Reading a binder surface: one strand, one helix and the bacterial DUF448 domain

The surface in play is a mixed patch on a DUF448 domain-containing protein from Bacteria. At its centre runs a strand with greasy side chains, which offers its backbone for pairing as well. Around the strand lie loops rich in acidic residues, a short basic stretch, and a helix that shows both greasy and polar side chains. The binder is a minibinder of 84 residues that covers this patch with one helix and several strands. Every structure and every outcome below comes from a computer model; nothing here has been measured at the bench, and whether any of these designs really binds is unknown.

Target sequence: MPNRSSKAGHIPQRTCVVCRKKSDKRKLMRFVLLDFEIVFDLNCDIKKRGYYVCDDNNCLQKLEKRVKKILRGRS

Starting binder sequence: QIILNGENFIKGPLRIVKMRAKRRRAKGEIEKEELEAENKDGSRVIIILEPTKDKNIWRLRIIMFDKNGKESTFDGYVFVPPLQ

The two are predicted to dock like this:
């Protein structure tokens, strides 16, 4: 069993909000929510909570509906 | 400039079928940019970027077609950081 503890050399993992699969952060599209709008922030320039989605048609076509659920659950 | 940076915007062996830029001013400002890509399974995507009043925010529209030609769309924005 290699990589014990903190094997910090690895790229962080993030979860797609649509399909819930974990992937390298670099393989997902980061977005933030500004005024209830989806704003992709691919270079992580905006200092807000980040959400992630796969860059594939199946996930993208469901993203708006998924975000509406996220926003509703937080109200 | 808009940078859809080094992450593939669409996963998979996509190739850009065409790119279109439409200029609005004599100085070559881009009014909108279109990129088209195709997946191995025959599904397609068209990515449309249009400037807004905020130079760091572009409107993003993604038009997706499944292998049978059924269309779905996504509308949102993308942040484009200052270059320098």
């Amino acid at each position: 069993m290699p990589n014990r503890s903190s094997k910090a050399g690895h790229i962080p993992q993030r979860t797609c909000v649509v399909c819930r699969k974990k992937s390298d952060k670099r393989k997902l599209m980061r977005f933030v929510l500004l005024d209830f709008e989806i704003v992709f922030d691919l270079n992580c320039d905006i200092k807000k909570r980040g959400y992630y989605v796969c860059d594939d048609n199946n996930c993208l076509q469901k993203l708006e509906k998924r975000v509406k659920k996220i926003l509703r659950g937080r109200s | 400039q808009i940078i859809l940076n080094g992450e593939n915007f669409i996963k998979g062996p996509l190739r850009i079928v065409k790119m279109r830029a439409k200029r609005r001013r004599a100085k070559g400002e881009i009014e909108k940019e279109e990129l088209e890509a195709e997946n191995k399974d025959g599904s397609r995507v068209i990515i449309i970027l249009e400037p807004t009043k905020d130079k760091n925010i572009w409107r993003l529209r993604i038009i997706m077609f499944d292998k049978n030609g059924k269309e779905s769309t996504f509308d949102g924005y993308v942040f484009v950081p200052p270059l320098q």

In the starting model, the binder's last strand does much of the work. Its Y77 and F79 pair backbone to backbone with the target strand at I38 and F40, and the ring of Y77 rests on the target's E37 and V39. Next to it, the binder's F74 reaches the target's I38, F40, L63 and E64. The binder's L60 and M64, on a neighbouring strand, cover the target's F40 and the helix residues N57, L60 and Q61. On the binder's helix, the backbone of K11 bonds to the target's D55.

Each candidate below is built from the working design, meaning the best design so far. Try to answer each question before reading on.

1. The first edit is F74W. In the working design, the binder's F74 sits on strand 4 and lies against the target's I38, F40, L63 and E64, a mostly greasy pocket. May I ask you whether the F74W candidate is predicted to bind the target less or more avidly than the working design? Prediction: less avidly, and by a large margin. The model no longer settles on a binding arrangement it trusts, so there are no new contacts to read. Tryptophan is also aromatic but larger, so a likely reason is that the extra bulk does not fit here. F74 stays.

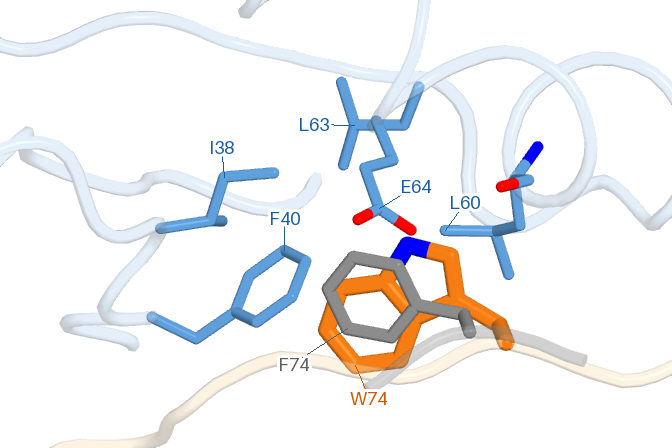
Close-up of F74W, with the old side chain in gray, the new one in orange and the target's I38, F40, L60, L63 and E64 in blue. Dashes in these pictures mark polar contacts in a single prediction; only those that persist from model to model count as bonds in the text.

2. The next edit is P81H, in the loop near the end of the binder. P81 rests against the target's D45, an acidic loop residue. Say whether P81H is predicted to hurt or help the binder's hold on the target. Prediction: it hurts, plainly though not drastically. H81 comes only loosely near the target's N43 and D45, so the firm contact proline made is gone. That weaker contact may be the reason, and any attraction between histidine and the acid does not make up for it. P81 stays.

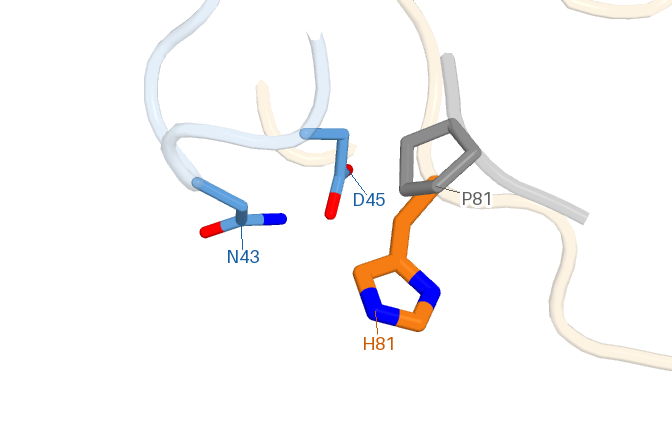
Close-up of P81H, with the target's N43 and D45 drawn.

3. Now the edit is L60H, on the binder's strand 3. The binder's L60 covers the target's F40, greasy side chain against aromatic ring. Compared with the working design, is the L60H candidate predicted to have improved binding? Prediction: no, binding declines, and the drop is large. The model gives no trustworthy arrangement for this candidate. Histidine is more polar than leucine, which probably makes it a poor partner for the target's F40. L60 stays.

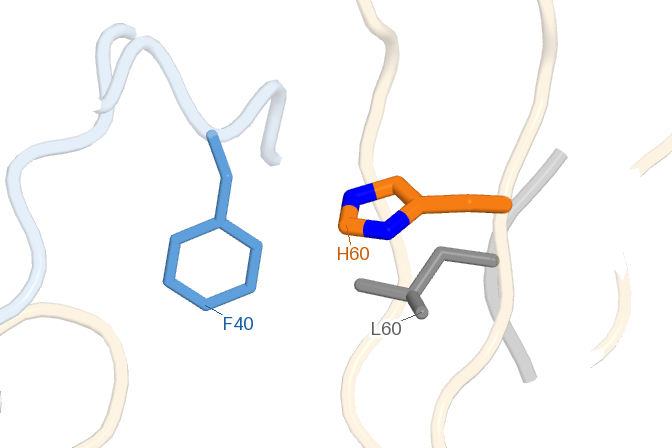
Close-up of L60H, with the variant laid onto the earlier design's pose and the target's F40 drawn.

4. The edit is F79M, on the binder's strand 5. F79 pairs through its backbone with the target's F40, while its ring lies on the target's D45 and I46. True or false: F79M is predicted to strengthen binding to the target. Prediction: false; binding gets much weaker, and again no reliable arrangement emerges. Methionine is greasy too, so what is missing may be the flat, rigid ring. The working design is still the starting one.

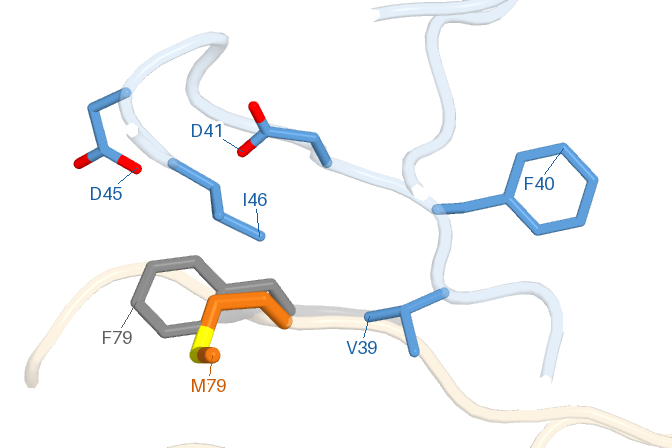
Close-up of F79M, with the target's V39, F40, D41, D45 and I46 drawn.

5. One residue earlier on the same strand, the edit is V78I. The binder's V78 touches the target's F40. Is the target predicted to be bound less tightly after V78I? Prediction: no, more tightly, by a clear step. I78 still touches the target's F40 and now reaches L42 as well. The binder also shifts a little on the target: its L14 meets M29 and L42, and the backbone of R15 bonds to D55. The slightly larger greasy side chain probably covers more of the greasy surface, though the shift may share in the gain. V78I is carried forward.

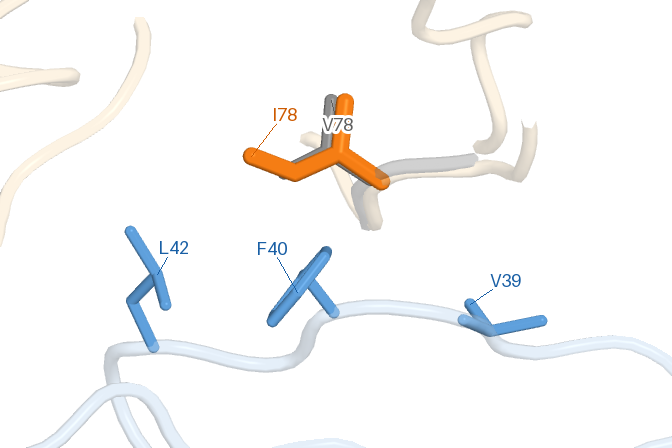
Close-up of V78I, with the target's V39, F40 and L42 drawn.

6. Two edits arrive together: R15L on the binder's helix and I62L on its strand 3. R15 is busy, with a salt bridge and hydrogen bonds to the target's D55, a hydrogen bond to N57 and contact with D56. I62 only skims the target's L60. Is the double candidate predicted to bind the target less or more avidly than the working design? Prediction: more avidly, again by a clear step. L15 keeps the backbone bond to D55 but gives up the salt bridge. L62 now sits firmly on the target's L60, the binder's P13 meets D55 and L60, and its L14 trades L42 for F40. More greasy contact may outweigh the lost charge pair, but the two edits cannot be separated here. Both are carried forward.

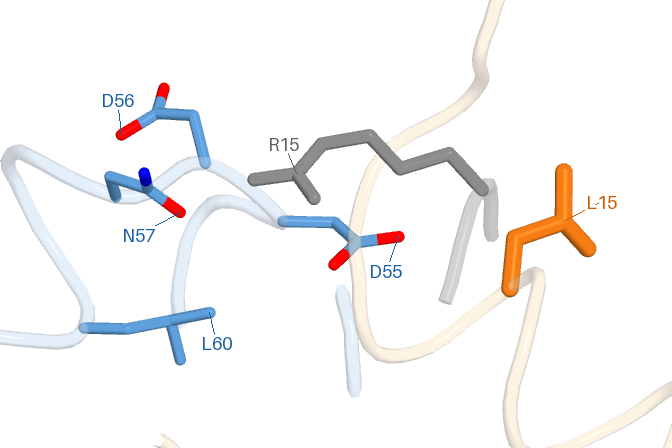
Close-up of R15L, with the target's D55, D56, N57 and L60 drawn.

7. The edit is Y77E, back on the binder's strand 5. The ring of Y77 lies on the target's E37 and V39, and its backbone pairs with I38 and F40. Say whether Y77E is predicted to hurt or help binding. Prediction: it hurts, severely, and the model finds no arrangement it can stand behind. Glutamate lacks the ring and would bring a negative charge towards the target's own E37, so repulsion is a likely part of the cause. Y77 stays.

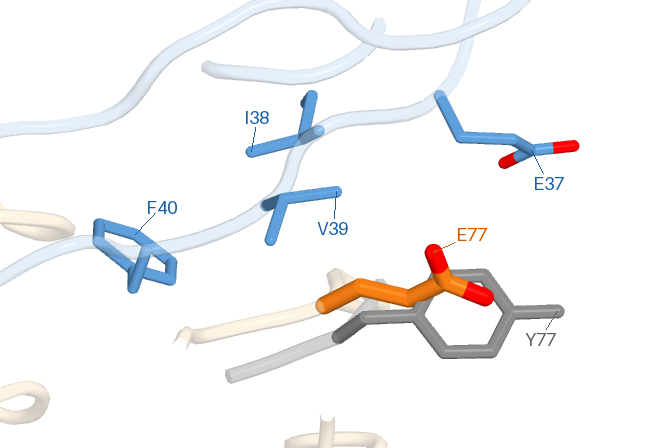
Close-up of Y77E, with the variant laid onto the earlier design's pose and the target's E37, I38, V39 and F40 drawn.

8. Another pair: V45H on the binder's strand 2 and M64S on its strand 3. V45 is only loosely near the target's N57, while M64 covers the target's N57, L60 and Q61. Does the candidate with both edits show improved predicted binding over the working design? Prediction: no, binding declines, by a plain margin. H45 is as loosely placed as V45 was. S64 gains a hydrogen bond to the target's N57 but no longer touches L60 or Q61. Elsewhere, the backbone bond from the binder's R44 to N57 goes, as does the contact of L62 with the target's L60. Losing methionine's greasy reach may matter most, but the edits came together, so this is not settled. Neither is kept.

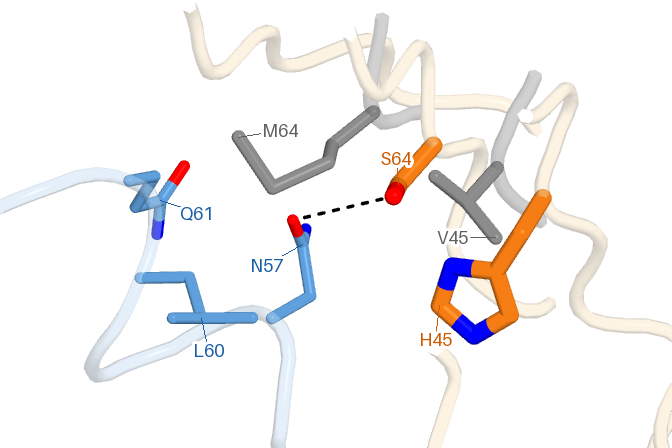
Close-up of M64S and V45H, with the target's N57, L60 and Q61 drawn.

9. The helix is edited twice, with G12L and L15Q. G12 lies just within reach of the target's D55, and L15 holds the same residue through its backbone. True or false: G12L with L15Q is predicted to strengthen binding. Prediction: false; binding gets weaker, by a plain margin. L12 finds no lasting partner on the target, and Q15 is left only loosely near D55. The binder's P13 loses the target's L60, and its L14 loses M29 and F40. The helix has given up greasy contact, which fits the decline, but the blame cannot be divided between the edits. The working design is unchanged.

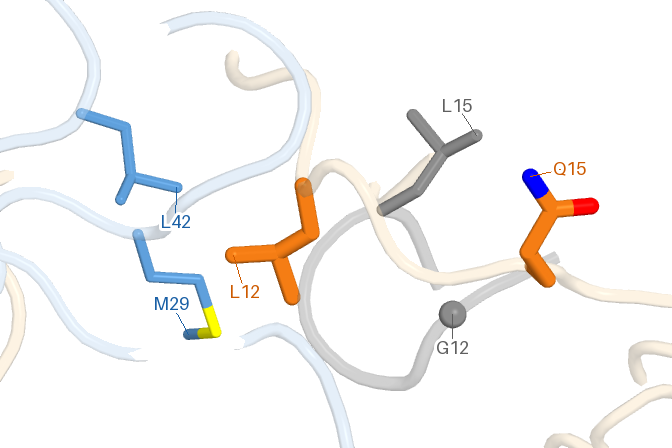
Close-up of L15Q and G12L, with the old binder laid onto the new pose and the target's M29 and L42 drawn.

10. The edit is L49A, on the binder's strand 2, at a position with no lasting contact to the target. Is the target predicted to be bound less tightly after L49A? Prediction: no, more tightly, by a clear step. A49 does not touch the target either. The changes are elsewhere: the backbones of the binder's N8, F9 and I10 now bond to the target's D55, while P13 loses D55 and L60, and L14 loses M29. That is an exchange of contacts, and it does not show how a smaller side chain at position 49 brings the gain. L49A is carried forward.

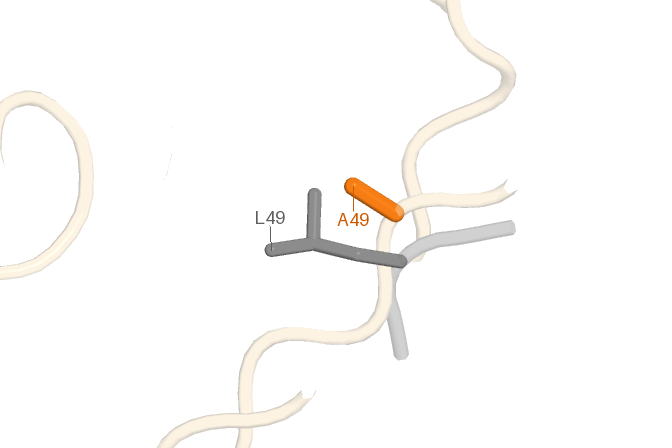
Close-up of L49A, with no target residue close enough to be drawn.

11. The edit is I10R, near the start of the binder's helix. I10 bonds through its backbone to the target's D55, and its side chain rests on D56 and L60. Is the I10R candidate predicted to bind less or more avidly than the working design? Prediction: less avidly, by a large margin. R10 makes no lasting contact, and the binder shifts. N8 and F9 lose their backbone bonds to D55, and the side chain of the binder's K11 lets go of the backbone of the target's R26. P13 and L14 pick up contacts with D55, L60 and M29, without rescuing the result. The likely reason is the loss of a greasy side chain that the target's L60 suits; the acids nearby do not hold the arginine. I10 stays.

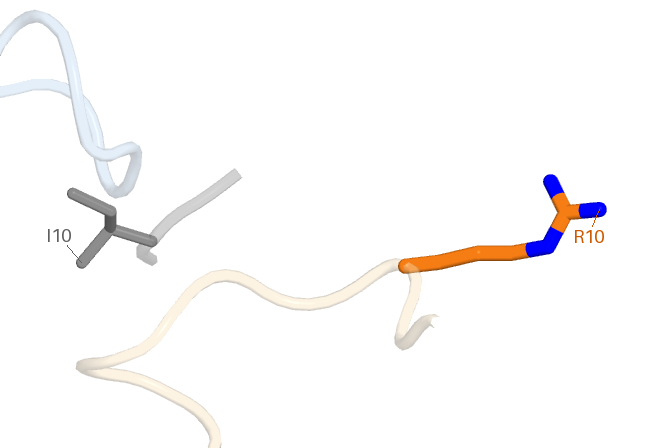
Close-up of I10R, with the old binder laid onto the new pose and no target residue close enough to be drawn.

12. The same edit returns with a partner: N8L and I10R. N8 bonds through its backbone to the target's D55, and I10 is placed as before. Say whether N8L with I10R is predicted to hurt or help. Prediction: it hurts, and the loss is large. This time R10 does find a partner, the backbone of the target's R26, but L8 holds nothing. The binder's K11 loses its side-chain bonds to the backbones of R26 and L28, though R44, M64 and S72 gain contacts with N57 and Q61. Since I10R alone already costs a great deal, it probably accounts for much of this drop; the part played by N8L stays unknown. Neither edit is kept.

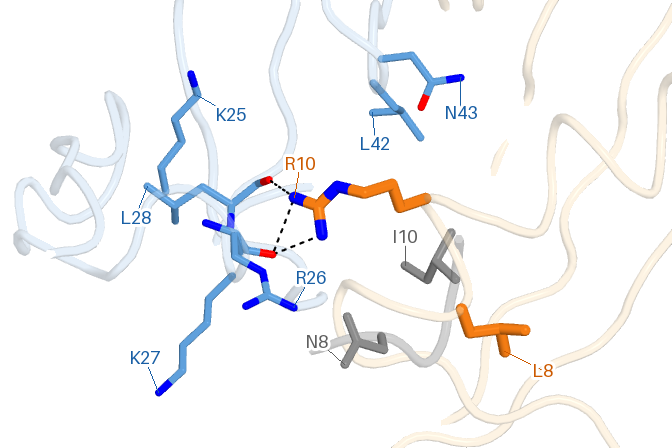
Close-up of I10R and N8L, with the old binder laid onto the new pose and the target's K25, R26, K27, L28, L42 and N43 drawn.

13. The edit is T73I, on the binder's strand 4. T73 comes only loosely near the target's Q61. Is binding predicted to improve over the working design? Prediction: no, binding is on a par. I73 has no lasting contact with the target. Little was held here, so there was probably little to lose. The working design keeps T73.

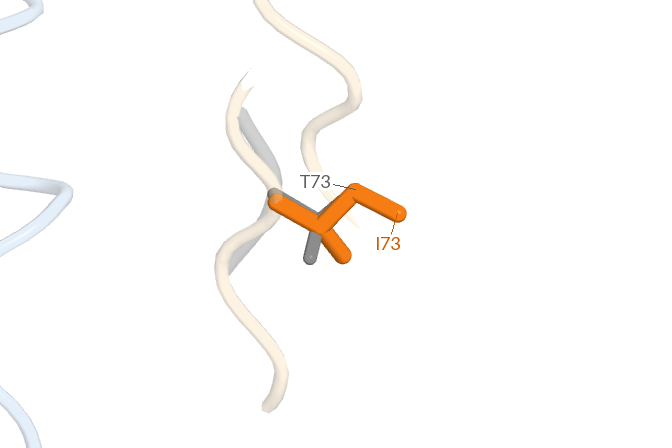
Close-up of T73I, with no target residue close enough to be drawn.

14. The edit is E7P, in the loop before the binder's helix. E7 hovers near the target's K27 without a firm hold. True or false: E7P is predicted to strengthen binding. Prediction: false; binding is essentially unchanged. P7 is loosely near the target's D55 instead, and the backbone bond from N8 to D55 disappears. That one bond seems dispensable when the rest of the interface stays in place. E7 stays.

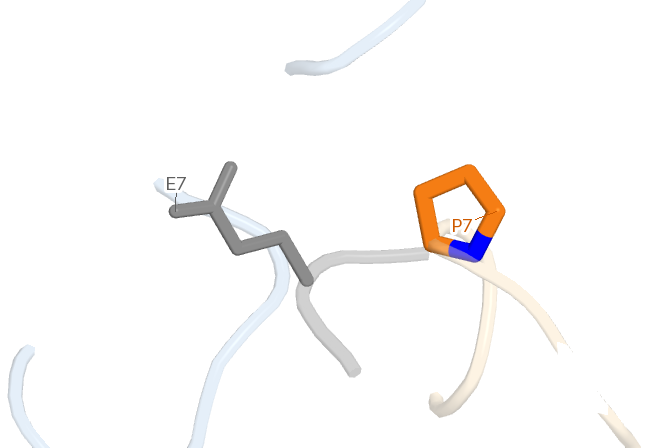
Close-up of E7P, with the old binder laid onto the new pose and no target residue close enough to be drawn.

15. Two edits again: W58Y on the binder's strand 3 and F74M on its strand 4. W58 does not touch the target, while F74 lies against the target's I38, F40, L63 and E64. Is the target predicted to be bound less tightly with both edits? Prediction: yes, less tightly, by a plain margin. M74 keeps only F40 and L63, and Y58, like W58, touches nothing on the target. The binder shifts, and N8, F9 and I10 all lose their backbone bonds to D55, while P13 and L14 gain contacts with D55, L60 and M29. The lost contacts fit the decline, but this candidate cannot say which edit is responsible. Neither is kept.

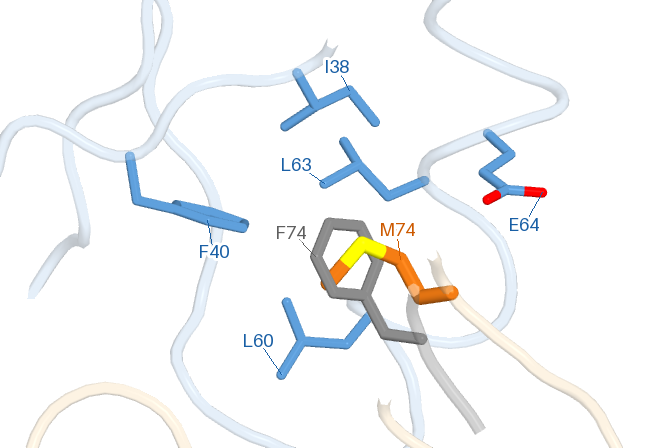
Close-up of F74M, made together with W58Y, with the target's I38, F40, L60, L63 and E64 drawn.

16. The edit is K22R, on the binder's helix, away from any lasting contact with the target. Is the K22R candidate predicted to bind less or more avidly? Prediction: equally avidly, as near as the model can tell. R22 does not touch the target either. The charge is the same and the position is off the interface, so a flat result is unsurprising. K22 stays.

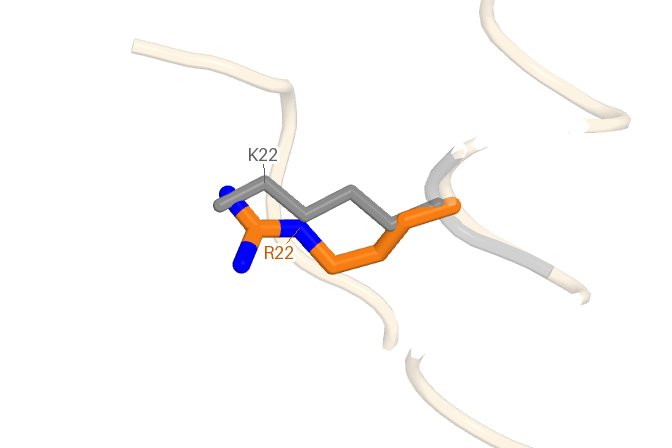
Close-up of K22R, with no target residue close enough to be drawn.

17. The edit is E33N, on the binder's strand 1, also without lasting contact to the target. Say whether E33N is predicted to hurt or help. Prediction: it hurts, by a plain margin. N33 touches nothing on the target, and the only contact lost is the backbone bond from N8 to D55. E7P lost that same bond at no real cost, so the contacts do not explain this result. E33 stays.

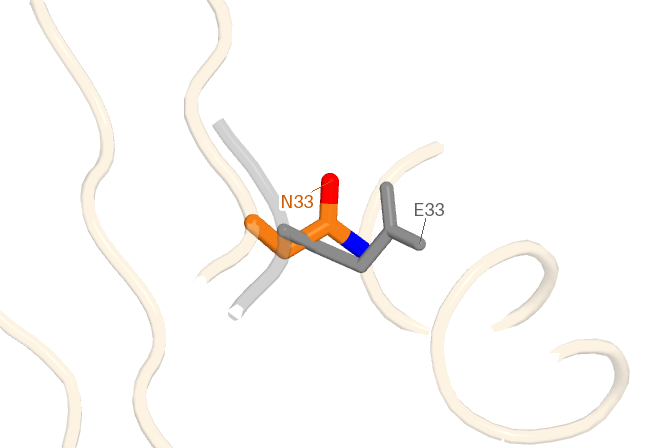
Close-up of E33N, with no target residue close enough to be drawn.

18. The edit is F74M, now by itself. F74 still lies against the target's I38, F40, L63 and E64. Compared with the working design, is predicted binding improved? Prediction: no, binding is on a par. M74 touches the target's I38, F40 and L60, and the binder's M64 adds a contact with Q61. Methionine is greasy and flexible, which probably lets it stand in for phenylalanine here. It follows that the decline seen with W58Y and F74M together points to W58Y, or to the pairing, rather than to F74M alone. F74 stays.

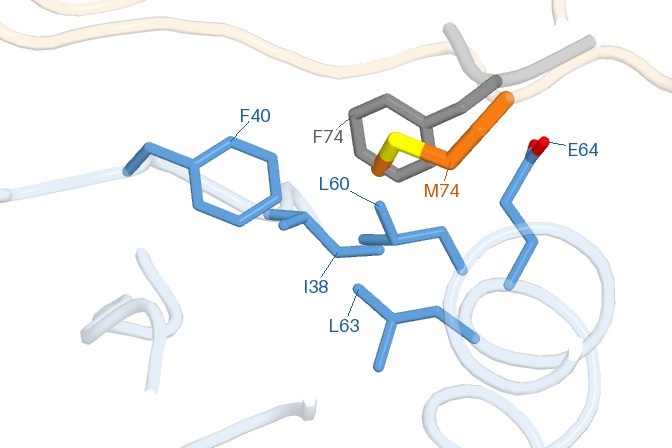
Close-up of F74M made alone, with the target's I38, F40, L60, L63 and E64 drawn.

The overall best is therefore the starting design with V78I, R15L, I62L and L49A. It is predicted to bind far better than the starting design, and the model is confident of its interface.

Final binder sequence: QIILNGENFIKGPLLIVKMRAKRRRAKGEIEKEELEAENKDGSRVIIIAEPTKDKNIWRLRLIMFDKNGKESTFDGYIFVPPLQ

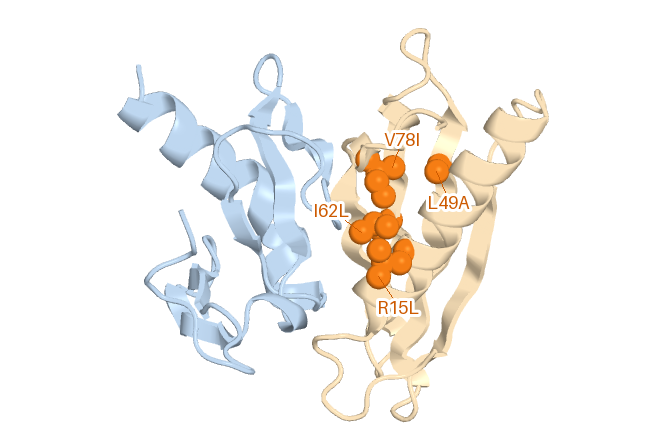
The whole final complex, with the target in pale blue, the binder in pale orange and the side chains that differ from the start as orange spheres.

What does this target want from a binder? The predictions favor a strand that pairs with the target's I38 and F40 and carries the right side chains. At 77 and 79 the aromatic residues Y and F do well, while E at 77 and M at 79 are each costly. Between them, I at 78 beats V, reaching towards F40 and L42. Facing the target's F40, position 60 wants greasy L rather than H. Position 74 accepts F or M but not the bulkier W. P at 81 is preferred to H beside D45.

On the helix, position 10 wants greasy I, not R, despite the acids nearby. L at 15 looks good, though it was gained together with I62L, and Q there was tried only alongside G12L. M at 64 is probably worth keeping, but S was tested there only with V45H.

Avoid placing an acid next to the target's E37, and do not count on a new charge or hydrogen bond to repay lost greasy contact. Look beyond the interface too: A at 49 helps and N at 33 hurts, though neither position touches the target, and the contacts do not say why. Positions 7, 22 and 73 tolerate the single changes tried, so they offer room for other needs.